Designing a minibinder against a Eubacteriales AAA domain-containing protein

This site on an AAA domain-containing protein from Eubacteriales posed a problem of mixed chemistry: methionines and aromatic rings lay alongside acidic side chains and exposed backbone. A 75-residue helical minibinder had to accommodate both. All structures and binding effects described here were computed, not measured.

Target sequence: MGYCISVCIEKGGVGKTVTVCNLAALMAQDGKRVLVVDMDAQGNCTYTLTGARVTDNTFDRAGVYDMFRAYGISGTQNYISRTQFDNIDIIPANGNTPMAAKQLQILEQSESTSINMFLAMCLAQVAGEYDYILIDTPPSRDVMVTNALMASDFVLIPCVCDDYSRDSVYRTVAMCQQLEHDEGEKIDVLGIILTMVEKTALTEVIRNELRESQLGSKLFAAEIRKGQAVKDSTRLGAPVVLCARSSNPAKDYAKVYAELKTRIEQEAE

Starting binder: MDPRLLRFIQLMIKHPKNNDENREEKLKILEELIDSSDDEEDKKILKEMYENIKKDEPDIKEAFRLLKKYLKRHR

The predicted pose of the binder on its target:
Amino acid sequence: MGYCISVCIEKGGVGKTVTVCNLAALMAQDGKRVLVVDMDAQGNCTYTLTGARVTDNTFDRAGVYDMFRAYGISGTQNYISRTQFDNIDIIPANGNTPMAAKQLQILEQSESTSINMFLAMCLAQVAGEYDYILIDTPPSRDVMVTNALMASDFVLIPCVCDDYSRDSVYRTVAMCQQLEHDEGEKIDVLGIILTMVEKTALTEVIRNELRESQLGSKLFAAEIRKGQAVKDSTRLGAPVVLCARSSNPAKDYAKVYAELKTRIEQEAE
Amino acid sequence: MDPRLLRFIQLMIKHPKNNDENREEKLKILEELIDSSDDEEDKKILKEMYENIKKDEPDIKEAFRLLKKYLKRHR
């Protein structure tokens, strides 16, 4: 049985794309078939997995925007590309990704409540081919994010240890709760993952605040330490678990993946 | 994926609100899926979708909820 997982937070720069790409690589190393959906106009996940930049004038792969524009008529498989990595496929971002939200908003003017389920219905067409579908969400609160959440079985929330990122976790959880209320569908926040962790007093304060809060049970035990290998992996266009496998962040992502599997099994019970 | 189920998904995406023509096509597909199913829970979900779509004012959110529930059983 396959799972759809969004990596989501209403803030940029907290490790969403790095988390998506590294989990995808670990899942593939574990013999799993993975589909990545790059919903972010910046296309960082697309770049990391394919080597193609969305700002490249020669980049012409059909992706999320094109799939939405076609209303699923031509079949979702037509928007799936291979990546550089075995067992990882992608529905990429491209130069038209900024227009994807507008395309859905045009449809919303017809007063259709199905607009939030668009991605879910598209992904359902291919879900049987994958063990995991991972969605990299934009750092915003719009129809692209609501589509990602409605398509997902689980939500993962990355968080750096500062006040703004902590506050963004609460806003993201509140958005999930509101959407659950409005749509009548459970939006299951599987967990919160601390990223770019350093040994500082602020780190300990933020960790303890989350642990003691109503979200404490959602906090992953595994954390991703800050490390130069992550910045190097971004420049190289590869997941850190593949290009710097002995680094602290690579080892930490392996622990996050192990805990992810445990949490998914517990929720399936 | 069953081609009939794929067509039904595409109809729900493109025409979430019914007119007479697309309602009849959706209902025909549901009848065919019900008739060919061996699973009682699948039949129950499909029949609930059928009754919803048949209404003068279908509950679109419920129709998508039922469809998502059915699709999760088949992935």
């Amino acid at each position: 049985m396959g799972y759809c997982i969004s990596v989501c937070i209403e803030k940029g720069g907290v490790g969403k794309t790095v988390t998506v790409c590294n989990l995808a690589a670990l899942m593939a190393q574990d013999g799993k078939r993975v589909l990545v959906v790059d919903m972010d106009a910046q296309g960082n996940c697309t770049y990391t997995l394919t080597g193609a930049r969305v700002t490249d004038n020669t980049f012409d792969r059909a992706g999320v925007y094109d799939m939405f524009r076609a209303y699923g008529i031509s079949g979702t498989q037509n928007y799936i590309s291979r990546t550089q990595f075995d067992n990882i496929d992608i529905i990429p971002a491209n130069g038209n990704t900024p227009m994807a939200a507008k395309q859905l908003q045009i449809l919303e003017q017809s007063e259709s409540t199905s607009i939030n389920m668009f991605l879910a219905m598209c992904l359902a067409q291919v879900a049987g081919e994958y063990d995991y579908i991972l969605i990299d969400t934009p750092p915003s609160r719009d129809v692209m994010v609501t589509n990602a959440l409605m398509a997902s079985d689980f939500v993962l929330i990355p968080c750096v240890c500062d006040d703004y990122s902590r506050d963004s976790v609460y806003r993201t959880v509140a958005m999930c709760q509101q959407l659950e209320h409005d749509e009548g569908e459970k939006i299951d926040v599987l967990g919160i993952i601390l990223t770019m962790v350093e040994k500082t007093a602020l780190t300990e304060v933020i960790r303890n605040e989350l642990r003691e809060s109503q979200l404490g049970s959602k906090l992953f035990a595994a954390e991703i330490r800050k490390g130069q290998a992550v910045k190097d992996s971004t420049r190289l266009g590869a997941p850190v678990v593949l290009c710097a496998r002995s680094s602290n962040p690579a080892k930490d992502y392996a622990k996050v993946y192990a805990e992810l599997k445990t949490r998914i099994e517990q929720e399936a019970e | 994926m069953d081609p009939r189920l794929l067509r039904f998904i595409q109809l729900m995406i493109k025409h979430p609100k019914n007119n007479d023509e697309n309602r009849e096509e959706k209902l025909k597909i549901l009848e065919e899926l019900i008739d060919s199913s061996d699973d009682e829970e699948d039949k129950k979900i499909l029949k609930e979708m059928y009754e919803n779509i048949k209404k003068d004012e279908p509950d679109i959110k419920e129709a998508f909820r039922l469809l998502k529930k059915y699709l999760k059983r088949h992935r």

Each round mutated the reference, the best binder so far. Contact partners named below belong to the target unless stated otherwise.

Round 1 changed lysine 14 to alanine in the binder's first helix, where the lysine had packed against Tyr71 and Ile73. The predicted interface became stronger, and this variant became the reference. Ala14 only grazed Tyr71, while binder Lys17 gained a backbone hydrogen bond to Glu111. Removing a long side chain may have let the adjoining loop settle.

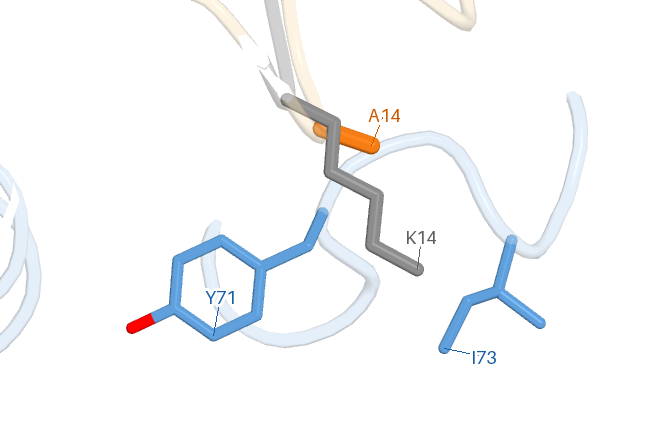
Lysine 14 to alanine beside target Tyr71 and Ile73, with the old side chain gray, the new one orange and target residues blue. These views use one predicted model apiece and draw its polar contacts as dashes; the discussion ignores those that don't recur across predictions.

Round 2 combined lysine 17 to arginine, leucine 67 to glutamate and arginine 75 to isoleucine. Lys17 had contacted Glu111, Leu67 in the fourth helix had packed on Met121, and the terminal Arg75 had paired with Asp153. The swaps left a far weaker predicted binder and were dropped. No reliable pose emerged, and no single mutation could yet be blamed.

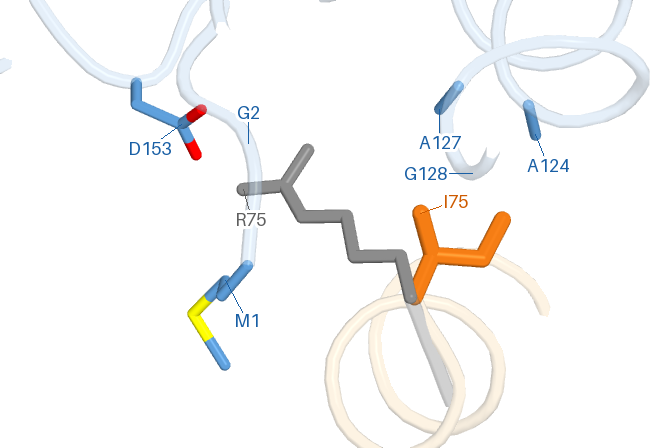
Arginine 75 to isoleucine, overlaid on the earlier pose, near target Gly2, Ala127 and Asp153.

Round 3 changed leucine 6 to alanine, at a first-helix position resting on Gln125. The variant was predicted to perform worse than the reference. Ala6 made no lasting contact, and binder Ile9 also lost Gln125, suggesting that leucine's reach supported this end of the helix.

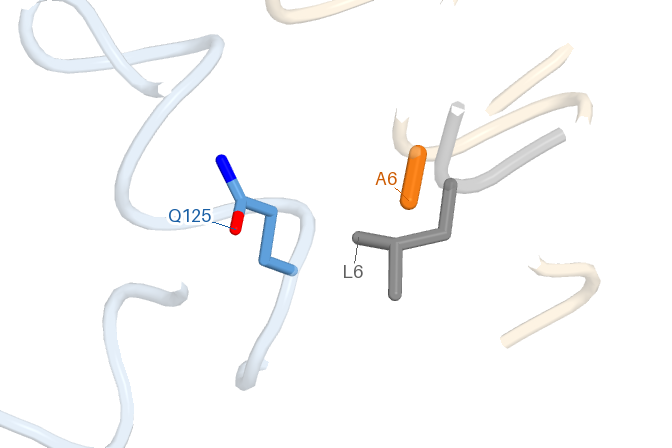
Leucine 6 to alanine beside target Gln125.

Round 4 changed lysine 68 to methionine in the fourth helix. The lysine had packed on Met117, hydrogen-bonded to the Met150 backbone and formed a salt bridge with Glu185. Predicted recognition deteriorated. Met68 packed against Met117, Ala120 and Met121 but lost both polar interactions, which the added packing apparently could not replace.

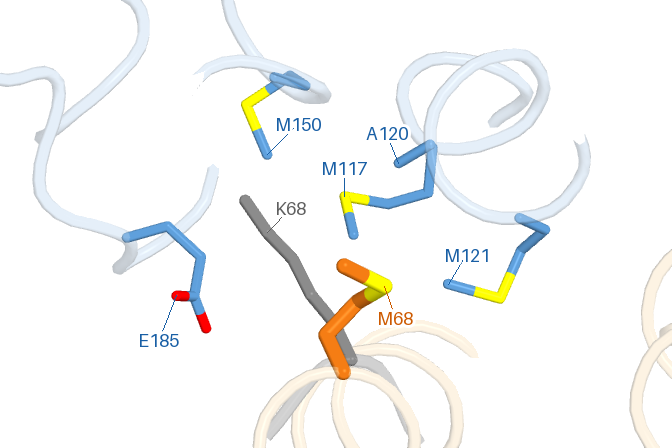
Lysine 68 to methionine among target Met117, Ala120, Met121, Met150 and Glu185.

Round 5 changed arginine 65 to isoleucine, at a fourth-helix position lying against Glu185. The computed verdict was a roughly equivalent binder, so the reference stayed. Ile65 packed on the same residue, implying that this contact did not need a positive charge.

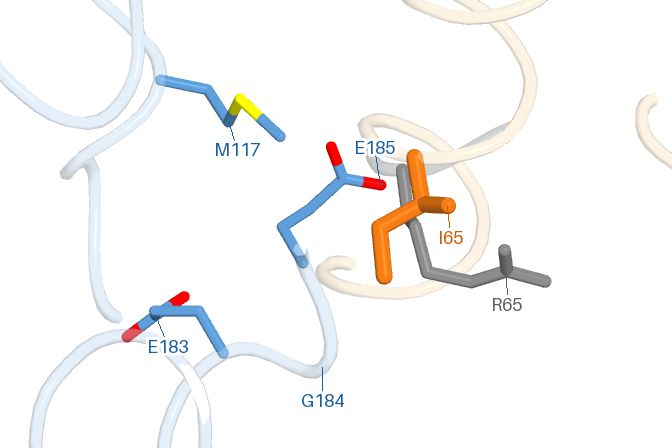
Arginine 65 to isoleucine near target Glu183 and Glu185.

Round 6 tested leucine 67 to glutamate alone, replacing the side chain that had packed on Met121. The predicted interface became far weaker, again without a dependable pose. A carboxylate probably could not shed its water against this nonpolar surface. This mutation alone could account for round 2, although it did not clear the other two.

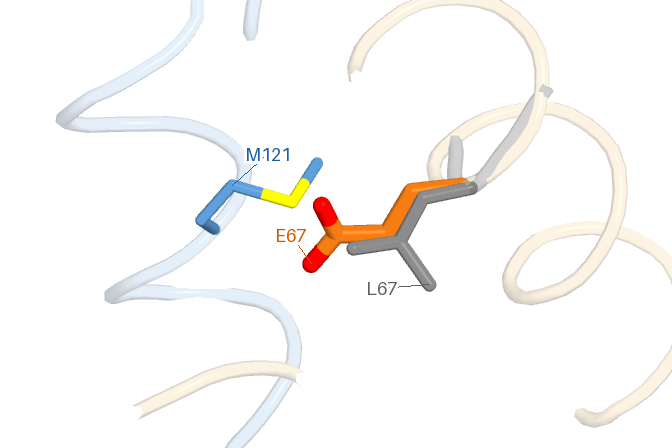
Leucine 67 to glutamate, overlaid on the earlier pose, beside target Met121.

Round 7 combined leucine 6 to glutamine, glutamine 10 to histidine and arginine 75 to valine. The old residues had contacted Gln125, Gly72 and Asp153, respectively. The swaps left a much weaker predicted binder. Gln6 hydrogen-bonded to the Ile73 backbone, His10 to the Tyr71 backbone, and Val75 met Gln125 and Gly128. The salt bridges to Asp153 from position 75 and to Glu185 from binder Lys68 disappeared. The binder seemed to have shifted, though the responsible mutation was not isolated.

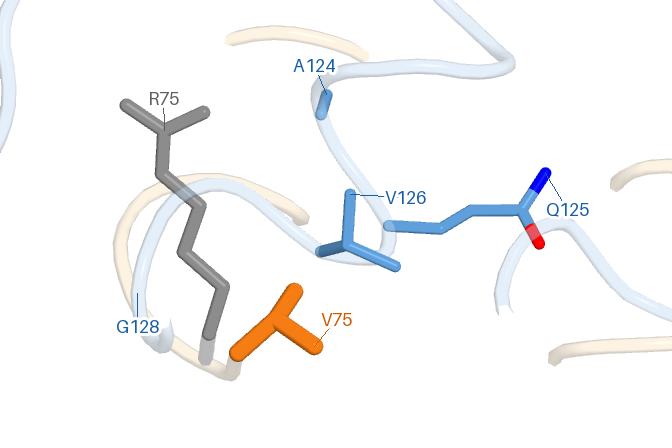
Arginine 75 to valine near target Gln125 and Gly128, with the old binder overlaid on the new pose.

Round 8 changed arginine 75 to lysine, at the terminus that had paired with Asp153. In the prediction, the variant performed worse than the reference. Lys75 kept the salt bridge, so the contacts did not explain the loss. Arginine's broader charged group may have offered better geometry.

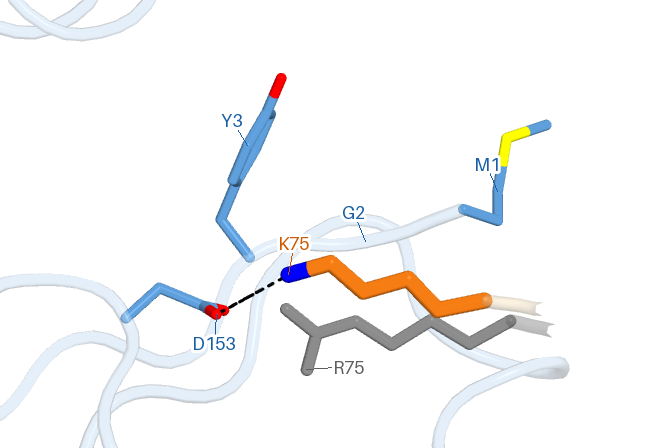
Arginine 75 to lysine near target Gly2 and Asp153.

Round 9 changed isoleucine 13 to methionine in the first helix. The isoleucine had nestled among Tyr71, Gly72, Phe118, Met121 and Cys122. Predicted recognition improved, making this the reference. Met13 retained these partners except Cys122, while binder Arg75 gained Ala127 and binder Lys17 lost its bond to Glu111. The contacts gave no clear explanation, but a flexible, unbranched chain may have fitted the pocket more comfortably.

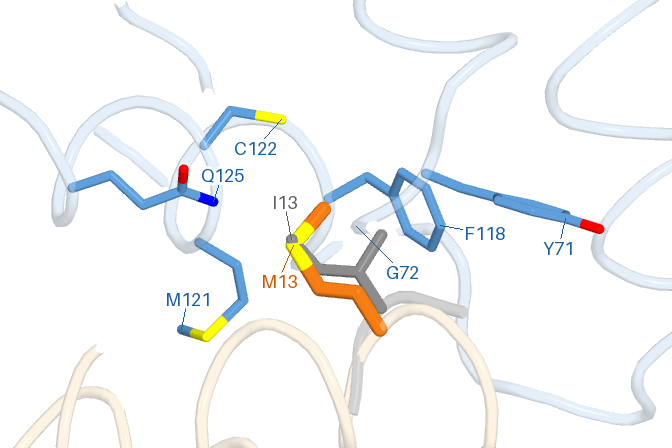
Isoleucine 13 to methionine among target Tyr71, Gly72, Phe118, Met121 and Cys122.

Round 10 combined lysine 17 to arginine, asparagine 18 to glycine and leucine 71 to alanine. In the loop, Lys17 had brushed Glu111 and Ser112, and Asn18 had lacked a steady partner. In the fourth helix, Leu71 had packed on Met121 and Ala124. The computed verdict was an improved binder, and all three were carried forward. Arg17 hydrogen-bonded with Glu111 and Ser112, the Gly18 backbone bonded to Glu111, and Ala71 only skimmed Ala124. Binder Pro16 gained Leu107, and binder Ile60 gained Thr113. Glycine's flexibility may have helped the loop approach, but the credit belonged to the set.

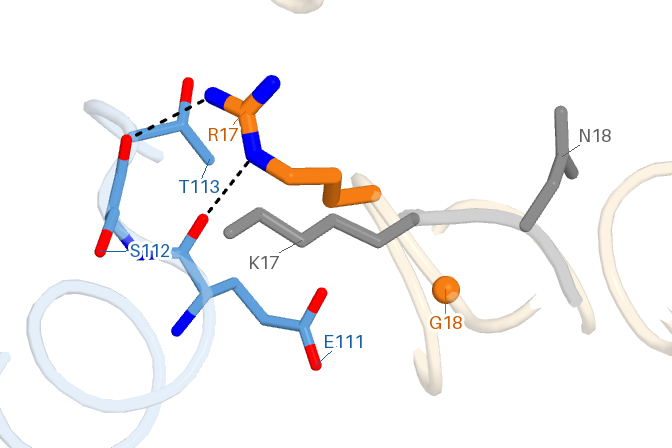
Lysine 17 to arginine and asparagine 18 to glycine beside target Glu111, Ser112 and Thr113.

Round 11 changed the binder's alanine 71 to arginine, where the alanine had lightly touched Ala124. The predicted interface became far weaker. Arg71 packed on Ala124, but binder Pro16 lost Leu107 and binder Arg17 lost hydrogen bonds to Glu111 and Ser112. Since leucine had been accommodated here, arginine's charge or extra length probably disturbed the fit.

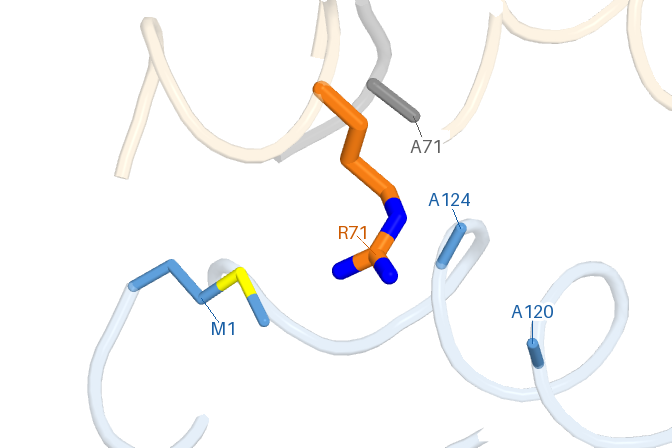
Alanine 71 to arginine near target Ala120 and Ala124.

Round 12 changed alanine 14 to phenylalanine. The alanine had shared a backbone hydrogen bond with Tyr71. The swap left a weaker predicted binder. Phe14 kept that bond and packed on Tyr71 and Ile73, but the binder loop lost bonds from Arg17 to Ser112 and from Gly18 to Glu111. As with the original lysine, bulk here seemed to hinder the loop.

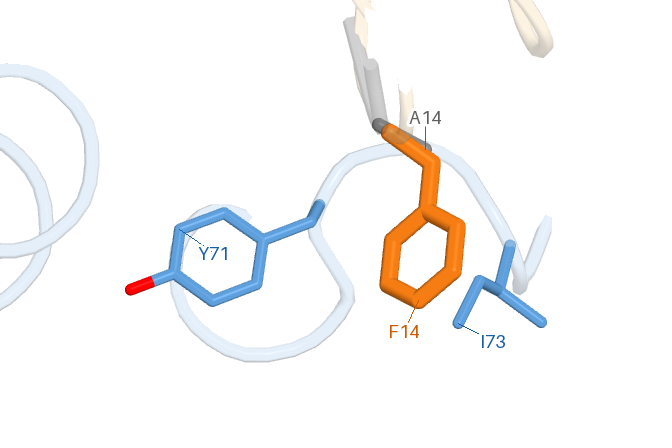
Alanine 14 to phenylalanine beside target Tyr71 and Ile73.

Round 13 changed histidine 15 to arginine, at a loop position barely reaching Glu111. The variant was predicted to perform worse than the reference. Arg15 hydrogen-bonded to Tyr71, but binder Ala14 lost its bond to that residue, and binder Met13 lost Gly72 and Cys122, the latter regained since round 9. The new bond apparently came at its neighbors' expense.

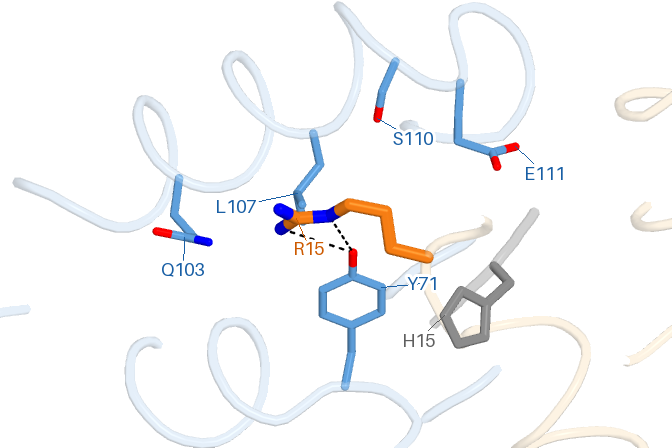
Histidine 15 to arginine near target Tyr71, Leu107 and Glu111.

Round 14 changed lysine 68 to tryptophan, replacing the residue that had engaged Met117, Met150 and Glu185. Predicted recognition deteriorated sharply. Trp68 packed on Met117, Ala120, Met121 and Ala151 and still bonded to the Met150 backbone, but could not form the salt bridge. Binder Lys72 switched from Asp153 to Glu185, and the binder loop lost contacts. As with methionine, packing seemed a poor substitute for charge, and the ring's bulk probably added strain.

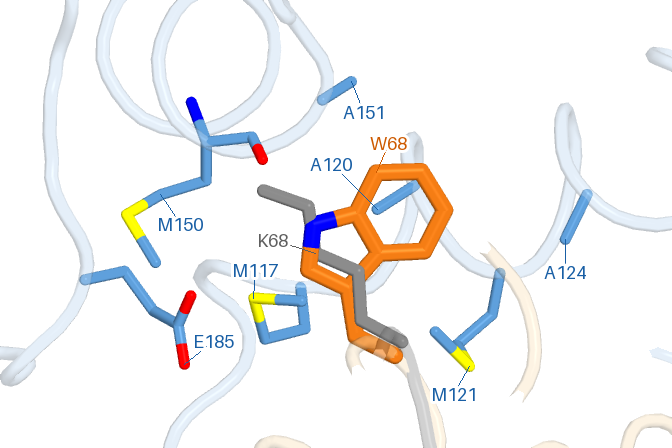
Lysine 68 to tryptophan among target Met117, Ala120, Met121, Met150 and Glu185.

The best design came from round 10 and was predicted to bind far better than the start, with a confidently modelled interface. It carried Met13, Ala14, Arg17, Gly18 and Ala71.

Final binder: MDPRLLRFIQLMMAHPRGNDENREEKLKILEELIDSSDDEEDKKILKEMYENIKKDEPDIKEAFRLLKKYAKRHR

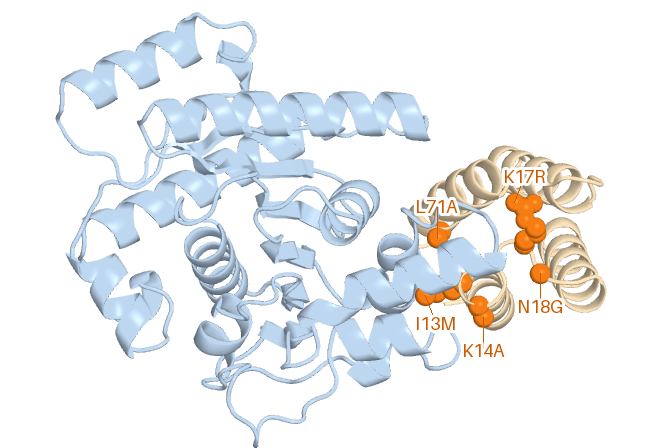
The final complex, with the target pale blue, the binder pale orange and side chains differing from the start as orange spheres.

The predictions favored a nonpolar center, with binder Ile9, Met13, Phe64 and Leu67 around target Met121 and binder Leu6 on Gln125. Around it they favored positive side chains: binder Lys61 at Glu183, Lys68 at Glu185, and Lys72 and Arg75 at Asp153. They also favored a small residue at binder position 14 and, as a set, Ala71 with an Arg17 and Gly18 loop bonding to target Glu111 and Ser112. Binder position 65 tolerated isoleucine. The changes to avoid in the binder were glutamate at 67, arginine at 15 or 71, bulk at 14, shortening Leu6 or Arg75, and trading the charge of Lys68 for more packing.